Engineer: The target is a DUF1203 domain-containing protein from Actinomycetes, possibly a single domain of it, and the binder is a nanobody.

Target sequence: MSDYLIHPLNERGTGGVAVTAGGGEPLRCCLRYATAGEEMALFNYEQPLPGDGPYQQKGAVFTHAEDCAGPASVTAYPREWVGRPQALRAYDARGWIHPSTHVHDGADPDAAIASVLAHPEVVEAHSHNLGYGCYMFRVTRR

Starting nanobody: QVQLVESGGGLVQVGGSLRLSCVVSGSIFRLYLMGWYRQAPGKRREMVADIENSGDSKYAGSVKGRFTISRDNAKKTSYLQMNNVKPEDTGVYYCRLYNDGEYWGQGTQVTVSS

The predicted pose of the binder on its target:
């Protein structure tokens, strides 16, 4: 178990586009890839941040169409996603981006997360896939 | 509203056993990390055990081999089996649920007597 907590997507994809998975879509509710045939919703998710600052973001995410049990763990990095390059966006208590924000190659994601959370002014970080820039999950110190 | 209610606390003799339960009630979407913490008089609240949705668990060193955490997701309940209790196990035991935030029970007293 790591020294941080993962915050999976914790809401239903109400009003999203119904999609049957082709396989390999990243599900934010349970932090794994979808298998072919799973029923999903694709919707515009507003990532939570403290305050009313200018860094609020929204973007498309996949979640299960029906309720699911969530991820197996919230204290371990999603095993299937190790090795995927990420932008790790660190935020302070105002919801403003912190200079520890950086890209990592996904090989040691615990170290990357620990490095931003070691800054006392950082209150959370958001992980985004490179390429399309899609939000994956957010983390806080445990 | 989400509420956590502990039960099973009380007086137990040194070397004895006690089983604590924590029932999660109210409208809750998912159960993520569940756990038990304790606070002895004059000390900070400390982690005793955590259990993931997968069933993977972690224990404080002082309770390893004596305490076992488990969960029943259908009943929205976690359990702490306390065996071979010692005087230093005396304190208020709190259940904790992490679910995109944290929830705490009000605590149940465990008193280990000689």

How does this design sit?

Analyst: Every structure here is a computational estimate, as is every gain, loss or unchanged outcome; none is measured. Numbering is sequential along each chain, with no antibody scheme.

The nanobody mainly covers the target's N-terminal stretch through Asn10 and its loop from Asp67 to Thr75. CDR1 bridges the two, CDR2 follows the loop and reaches target Arg142, and CDR3 lies along the N-terminal stretch.

Engineer: The first trial is D100P. Binder Asp100 hydrogen-bonds to target His7, rests against Asn10 and forms a salt bridge with Arg138. What happens?

Analyst: Predicted affinity decreases, so the starting design remains the running best. Proline touches target Pro8 and Asn10, but the hydrogen bond and salt bridge disappear. Its ring probably cannot replace those polar interactions.

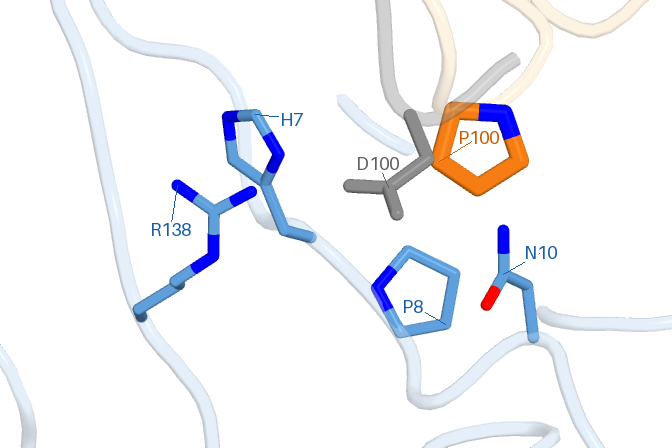
D100P beside target His7, Pro8, Asn10 and Arg138, with the old side chain gray, the new one orange and target residues blue. Dashes in these pictures mark polar contacts in a single prediction; the discussion ignores those that don't recur across predictions.

Engineer: What about R30A+L33V+R96L+D100E? Besides changing Asp100, this replaces binder Arg30, which bonds to the backbone of target Leu9 and Cys68 and touches Cys29 and Ala69. Binder Leu33 and Arg96 only graze the target.

Analyst: This is a far poorer predicted binder, with no reliable placement on the target, and it is dropped. Losing Arg30's bonds may contribute, but the mutations cannot be judged separately.

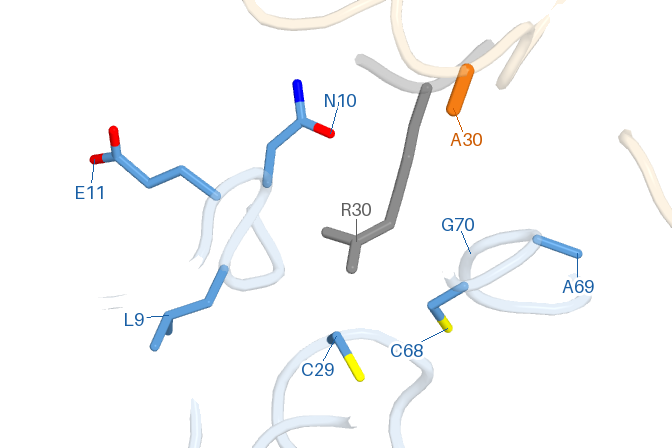
R30A, with target residues including Leu9, Cys29, Cys68 and Ala69.

Engineer: S54V changes a CDR2 serine that lies against target Ala72 and hydrogen-bonds to its backbone through both side chain and main chain. How does valine fare?

Analyst: The modelled interaction gets much weaker, and serine stays. No dependable pose emerges. Valine branches right beside the backbone, which may crowd this close approach.

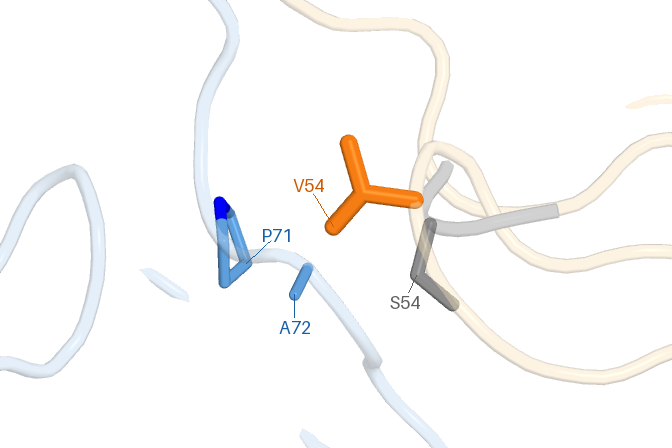
S54V laid onto the earlier design's pose, near target Pro71 and Ala72.

Engineer: And R96L alone? Binder Arg96, in CDR3, just brushes target Leu5.

Analyst: That design is expected to be a stronger binder and becomes the running best. Leucine makes no persistent target contact, while binder Lys58 leaves target Met1 and bonds to Thr75. These contacts do not clearly explain the gain; an indirect effect on CDR3's shape or charge is possible.

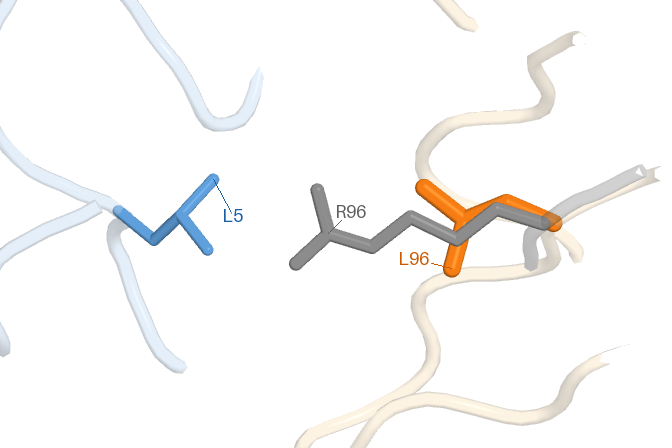
R96L near target Leu5.

Engineer: With Leu96 carried forward, what does R30Q do? Binder Arg30 still bonds to the backbone of target Leu9 and Cys68 and touches Ala69.

Analyst: The variant is inferior by the score and is set aside. Glutamine rests against target Cys68 and Gly70 without those hydrogen bonds, which probably accounts for the loss in this background.

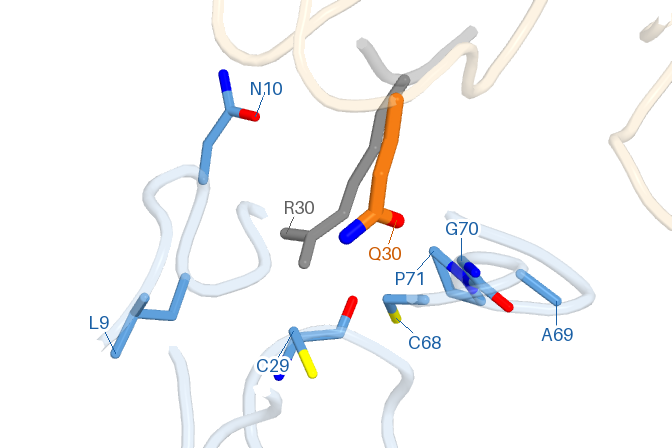
R30Q among target Leu9, Cys68, Ala69 and Gly70.

Engineer: N53R replaces a CDR2 asparagine that bonds to the backbone of target Ala69 and Pro71 and leans on Ala72. What follows?

Analyst: Predicted affinity is about the same, so the running best stands. Arginine touches target Ala69 and bonds to the backbone of Gly70 and Pro71. One hydrogen-bond donor apparently substitutes for another.

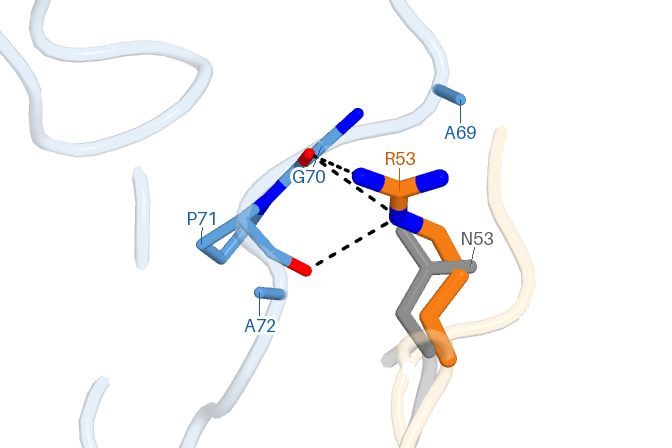
N53R along target Ala69, Gly70, Pro71 and Ala72.

Engineer: In the running best, binder Asp100's steady contact is its salt bridge with target Arg138. How does D100N compare?

Analyst: It is a better predicted binder, and Asn100 joins Leu96 in the running best. The salt bridge goes, but the residue now lies against target His7, bonds to it through its own main chain, and bonds to the backbone of target Pro8. An amide can donate a hydrogen bond to a carbonyl, which aspartate cannot, and that likely suits this spot.

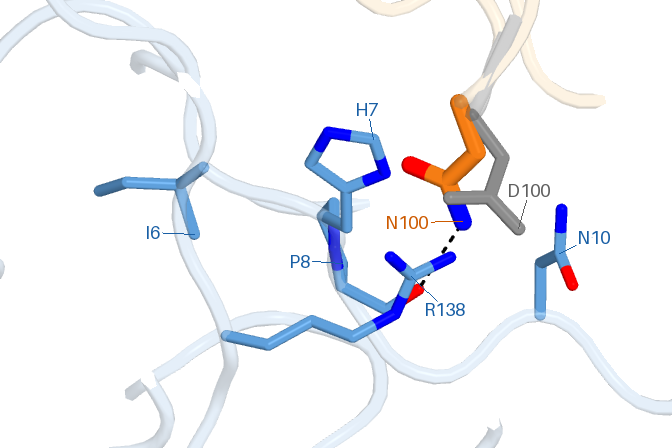
D100N with target Ile6, His7, Pro8, Asn10 and Arg138.

Engineer: Next is Y32G. Binder Tyr32, in CDR1, sits against target Pro8, Gly70, Pro71 and Val74.

Analyst: Predicted affinity decreases sharply, and tyrosine is retained. Glycine holds no lasting contact with the target. The ring probably fills a largely nonpolar space between the two target segments, which glycine leaves empty.

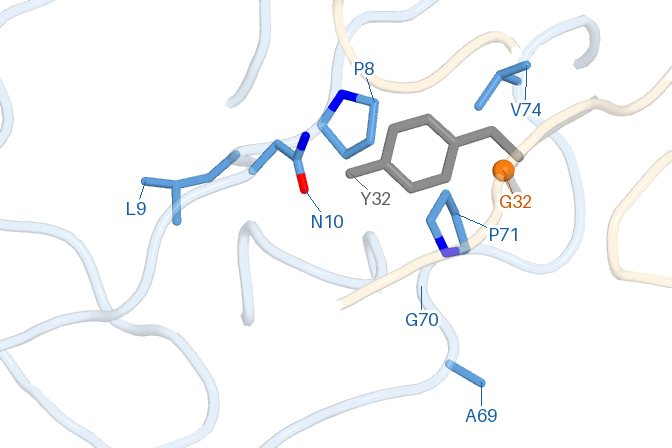
Y32G facing target Pro8, Gly70, Pro71 and Val74.

Engineer: N53R comes up again, now alongside Asn100. Binder Asn53 bonds to the backbone of target Ala69 and Pro71, and meets Ala72 through packing and a main-chain bond. What is the result?

Analyst: The modelled interaction is essentially unchanged, and Asn53 stays. Arginine preserves the contacts with target Ala72, touches Ala69 and bonds to the backbone of Gly70 and Pro71, while binder Ser54 loses its side-chain bond. It looks like an even trade.

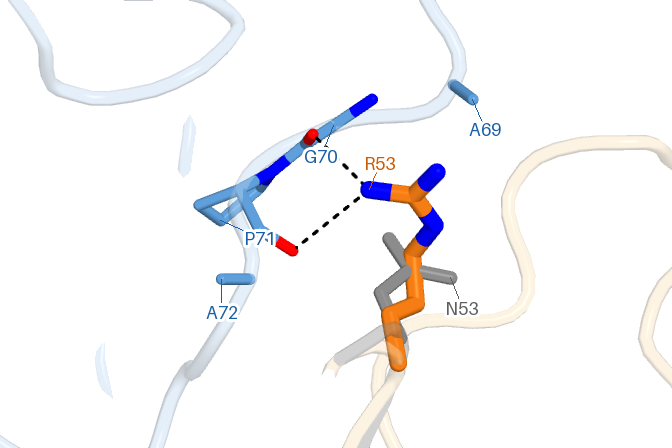
N53R in the Asn100 background, beside target Ala69 through Ala72.

Engineer: What of S54N, where binder Ser54 has its packing and its side-chain and main-chain bonds to target Ala72?

Analyst: The two designs are about level by the score, so serine remains. Asparagine keeps the packing and main-chain bond but lacks the side-chain bond, and some CDR1 contacts rearrange. This suggests the hydroxyl is dispensable and valine's problem is its shape.

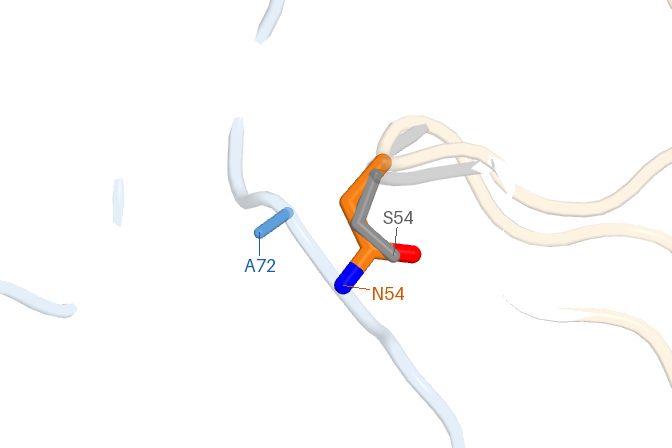
S54N next to target Ala72.

Engineer: Then D50E+S54T+K58H+N100R. Binder Asp50 pairs with target Arg142, and binder Lys58 bonds to target Thr75 near that same positive charge. Binder Ser54 holds target Ala72, and binder Asn100 engages target His7 and Pro8.

Analyst: The combination is expected to be a much weaker binder and is discarded. It finds no convincing position on the target. Threonine branches as valine does, and Asn100's amide is gone, but neither suspicion can be confirmed from a combined change.

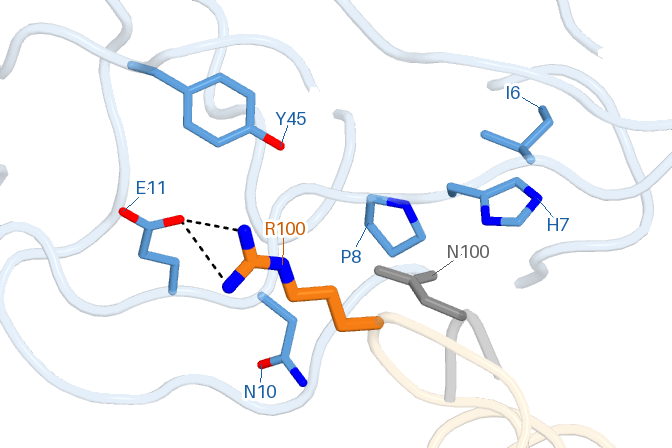
N100R with target residues including His7, Pro8, Asn10 and Tyr45.

Engineer: How about N100G, at the binder asparagine that contacts target His7 and bonds to the backbone of Pro8?

Analyst: The modelled interaction gets weaker, so Asn100 is kept. Glycine retains the main-chain bond to target His7 but loses the packing there and the bond to Pro8. The asparagine side chain therefore seems to contribute in its own right.

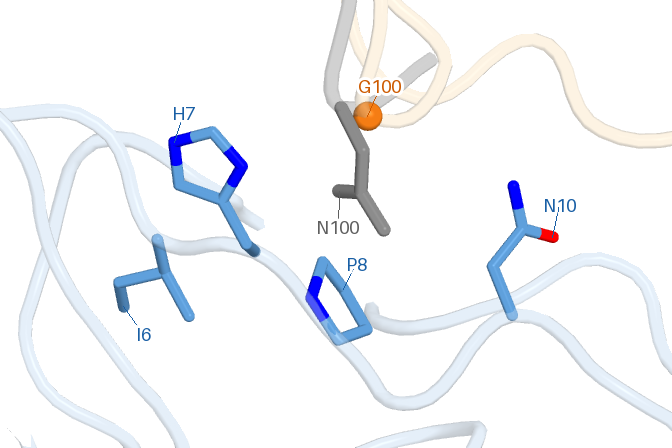
N100G beside target Ile6, His7, Pro8 and Asn10.

Engineer: N53D changes the binder asparagine bonded to the backbone of target Ala69, Pro71 and Ala72. Where does that lead?

Analyst: To a far poorer predicted binder, which is not kept. The nanobody shifts, and aspartate only skims target Ala72. Asparagine and arginine can both donate hydrogen bonds to the loop's carbonyl oxygens, whereas a carboxylate probably repels them.

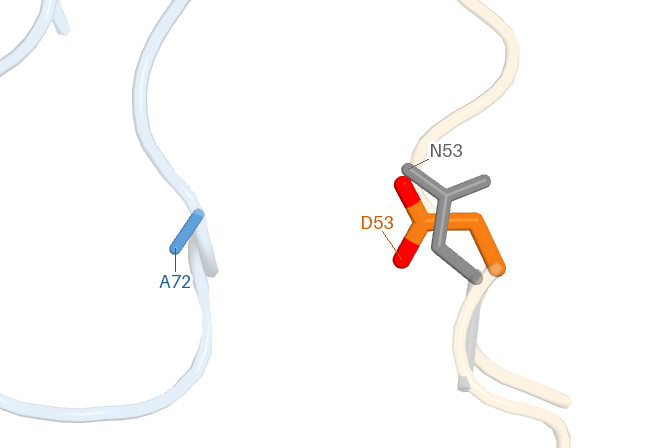
N53D near target Ala72, with the old binder laid onto the new pose.

Engineer: Consider N53R+S54N+Y98H+N100G. Binder Tyr98 lies on target Leu5 and Val74 and bonds to His7 and the backbone of Ile6. Binder Asn53 and Ser54 hold the target loop around Ala72, and binder Asn100 meets target His7 and Pro8.

Analyst: This one is inferior by the score, leaving the running best in place. Binder His98 keeps much of tyrosine's contact but loses the hydrogen bond to target His7. In the binder, Arg53 still bonds to the target loop, Asn54 disengages, and Gly100 retains only its main-chain bond. N100G is unfavorable alone, so histidine's own effect is uncertain.

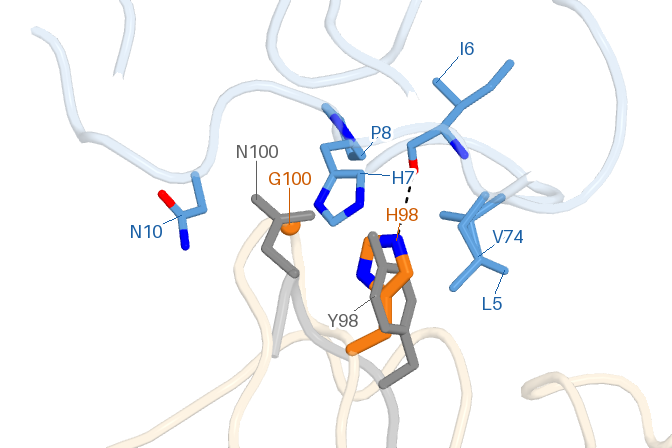
Y98H+N100G with target Leu5, Ile6, His7, Pro8, Asn10 and Val74.

Engineer: And R30Q+N53R+S54L+K58D? Binder Arg30 now bonds to the backbone of target Asn10 and Cys68, touches Asn10 and Ala69, and forms a salt bridge with Asp67. Binder Asn53 and Ser54 hold the loop as before, and binder Lys58 bonds to target Thr75 near Arg142.

Analyst: Predicted affinity increases, making this the running best. Binder Gln30 touches target Asn10 and bonds to the backbone of Cys68. Binder Arg53 meets target Ala69 and bonds to the backbone of Gly70, binder Leu54 rests on target Ala72, and binder Asn100 gains a bond to target Asn10.

Binder Asp58 merely grazes target Met1, but replacing lysine may relieve repulsion from target Arg142. No single mutation can take the credit, though. The set succeeds even though R30Q alone is unfavorable in an earlier background and N53R alone is neutral.

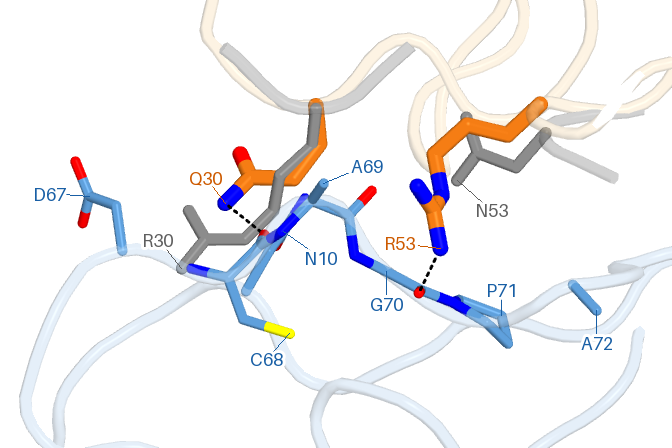
R30Q+N53R beside target Asn10 and the loop from Asp67 to Ala72.

Engineer: Which design is best overall?

Analyst: That one, carrying R30Q+N53R+S54L+K58D+R96L+D100N. It is a far better predicted binder than the start, and its interface is modelled with confidence.

Final sequence: QVQLVESGGGLVQVGGSLRLSCVVSGSIFQLYLMGWYRQAPGKRREMVADIERLGDSDYAGSVKGRFTISRDNAKKTSYLQMNNVKPEDTGVYYCLLYNNGEYWGQGTQVTVSS

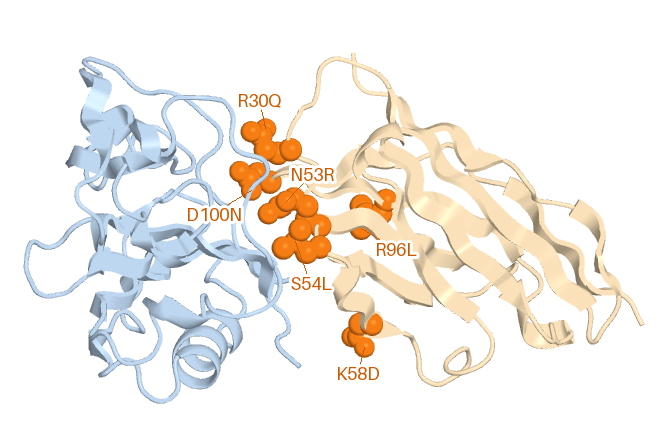
The whole final complex, with the target pale blue, the binder pale orange and side chains that differ from the start as orange spheres.

Engineer: So what does this target want from a binder?

Analyst: The predictions favor aromatic packing combined with hydrogen bonds to exposed target backbone. Binder Tyr32 covers target Pro8, Pro71 and Val74, and binder Tyr98 covers target Leu5 and Val74. Binder position 53 favors a donor, asparagine or arginine, and position 100 does best with asparagine. Binder Glu52 bonds along target Ser73 to Thr75, and binder Asp50 pairs with target Arg142, although neither these nor Tyr98 is tested alone.

Elsewhere in the binder, leucine is preferred over arginine at 96. Position 30 seems to need a side chain that bonds to the backbone of target Cys68, and Gln30, Leu54 and Asp58 are supported only as a set with Arg53. The predictions argue against removing the ring at 32, placing aspartate at 53, using proline or glycine at 100, and putting valine, or possibly threonine, at 54.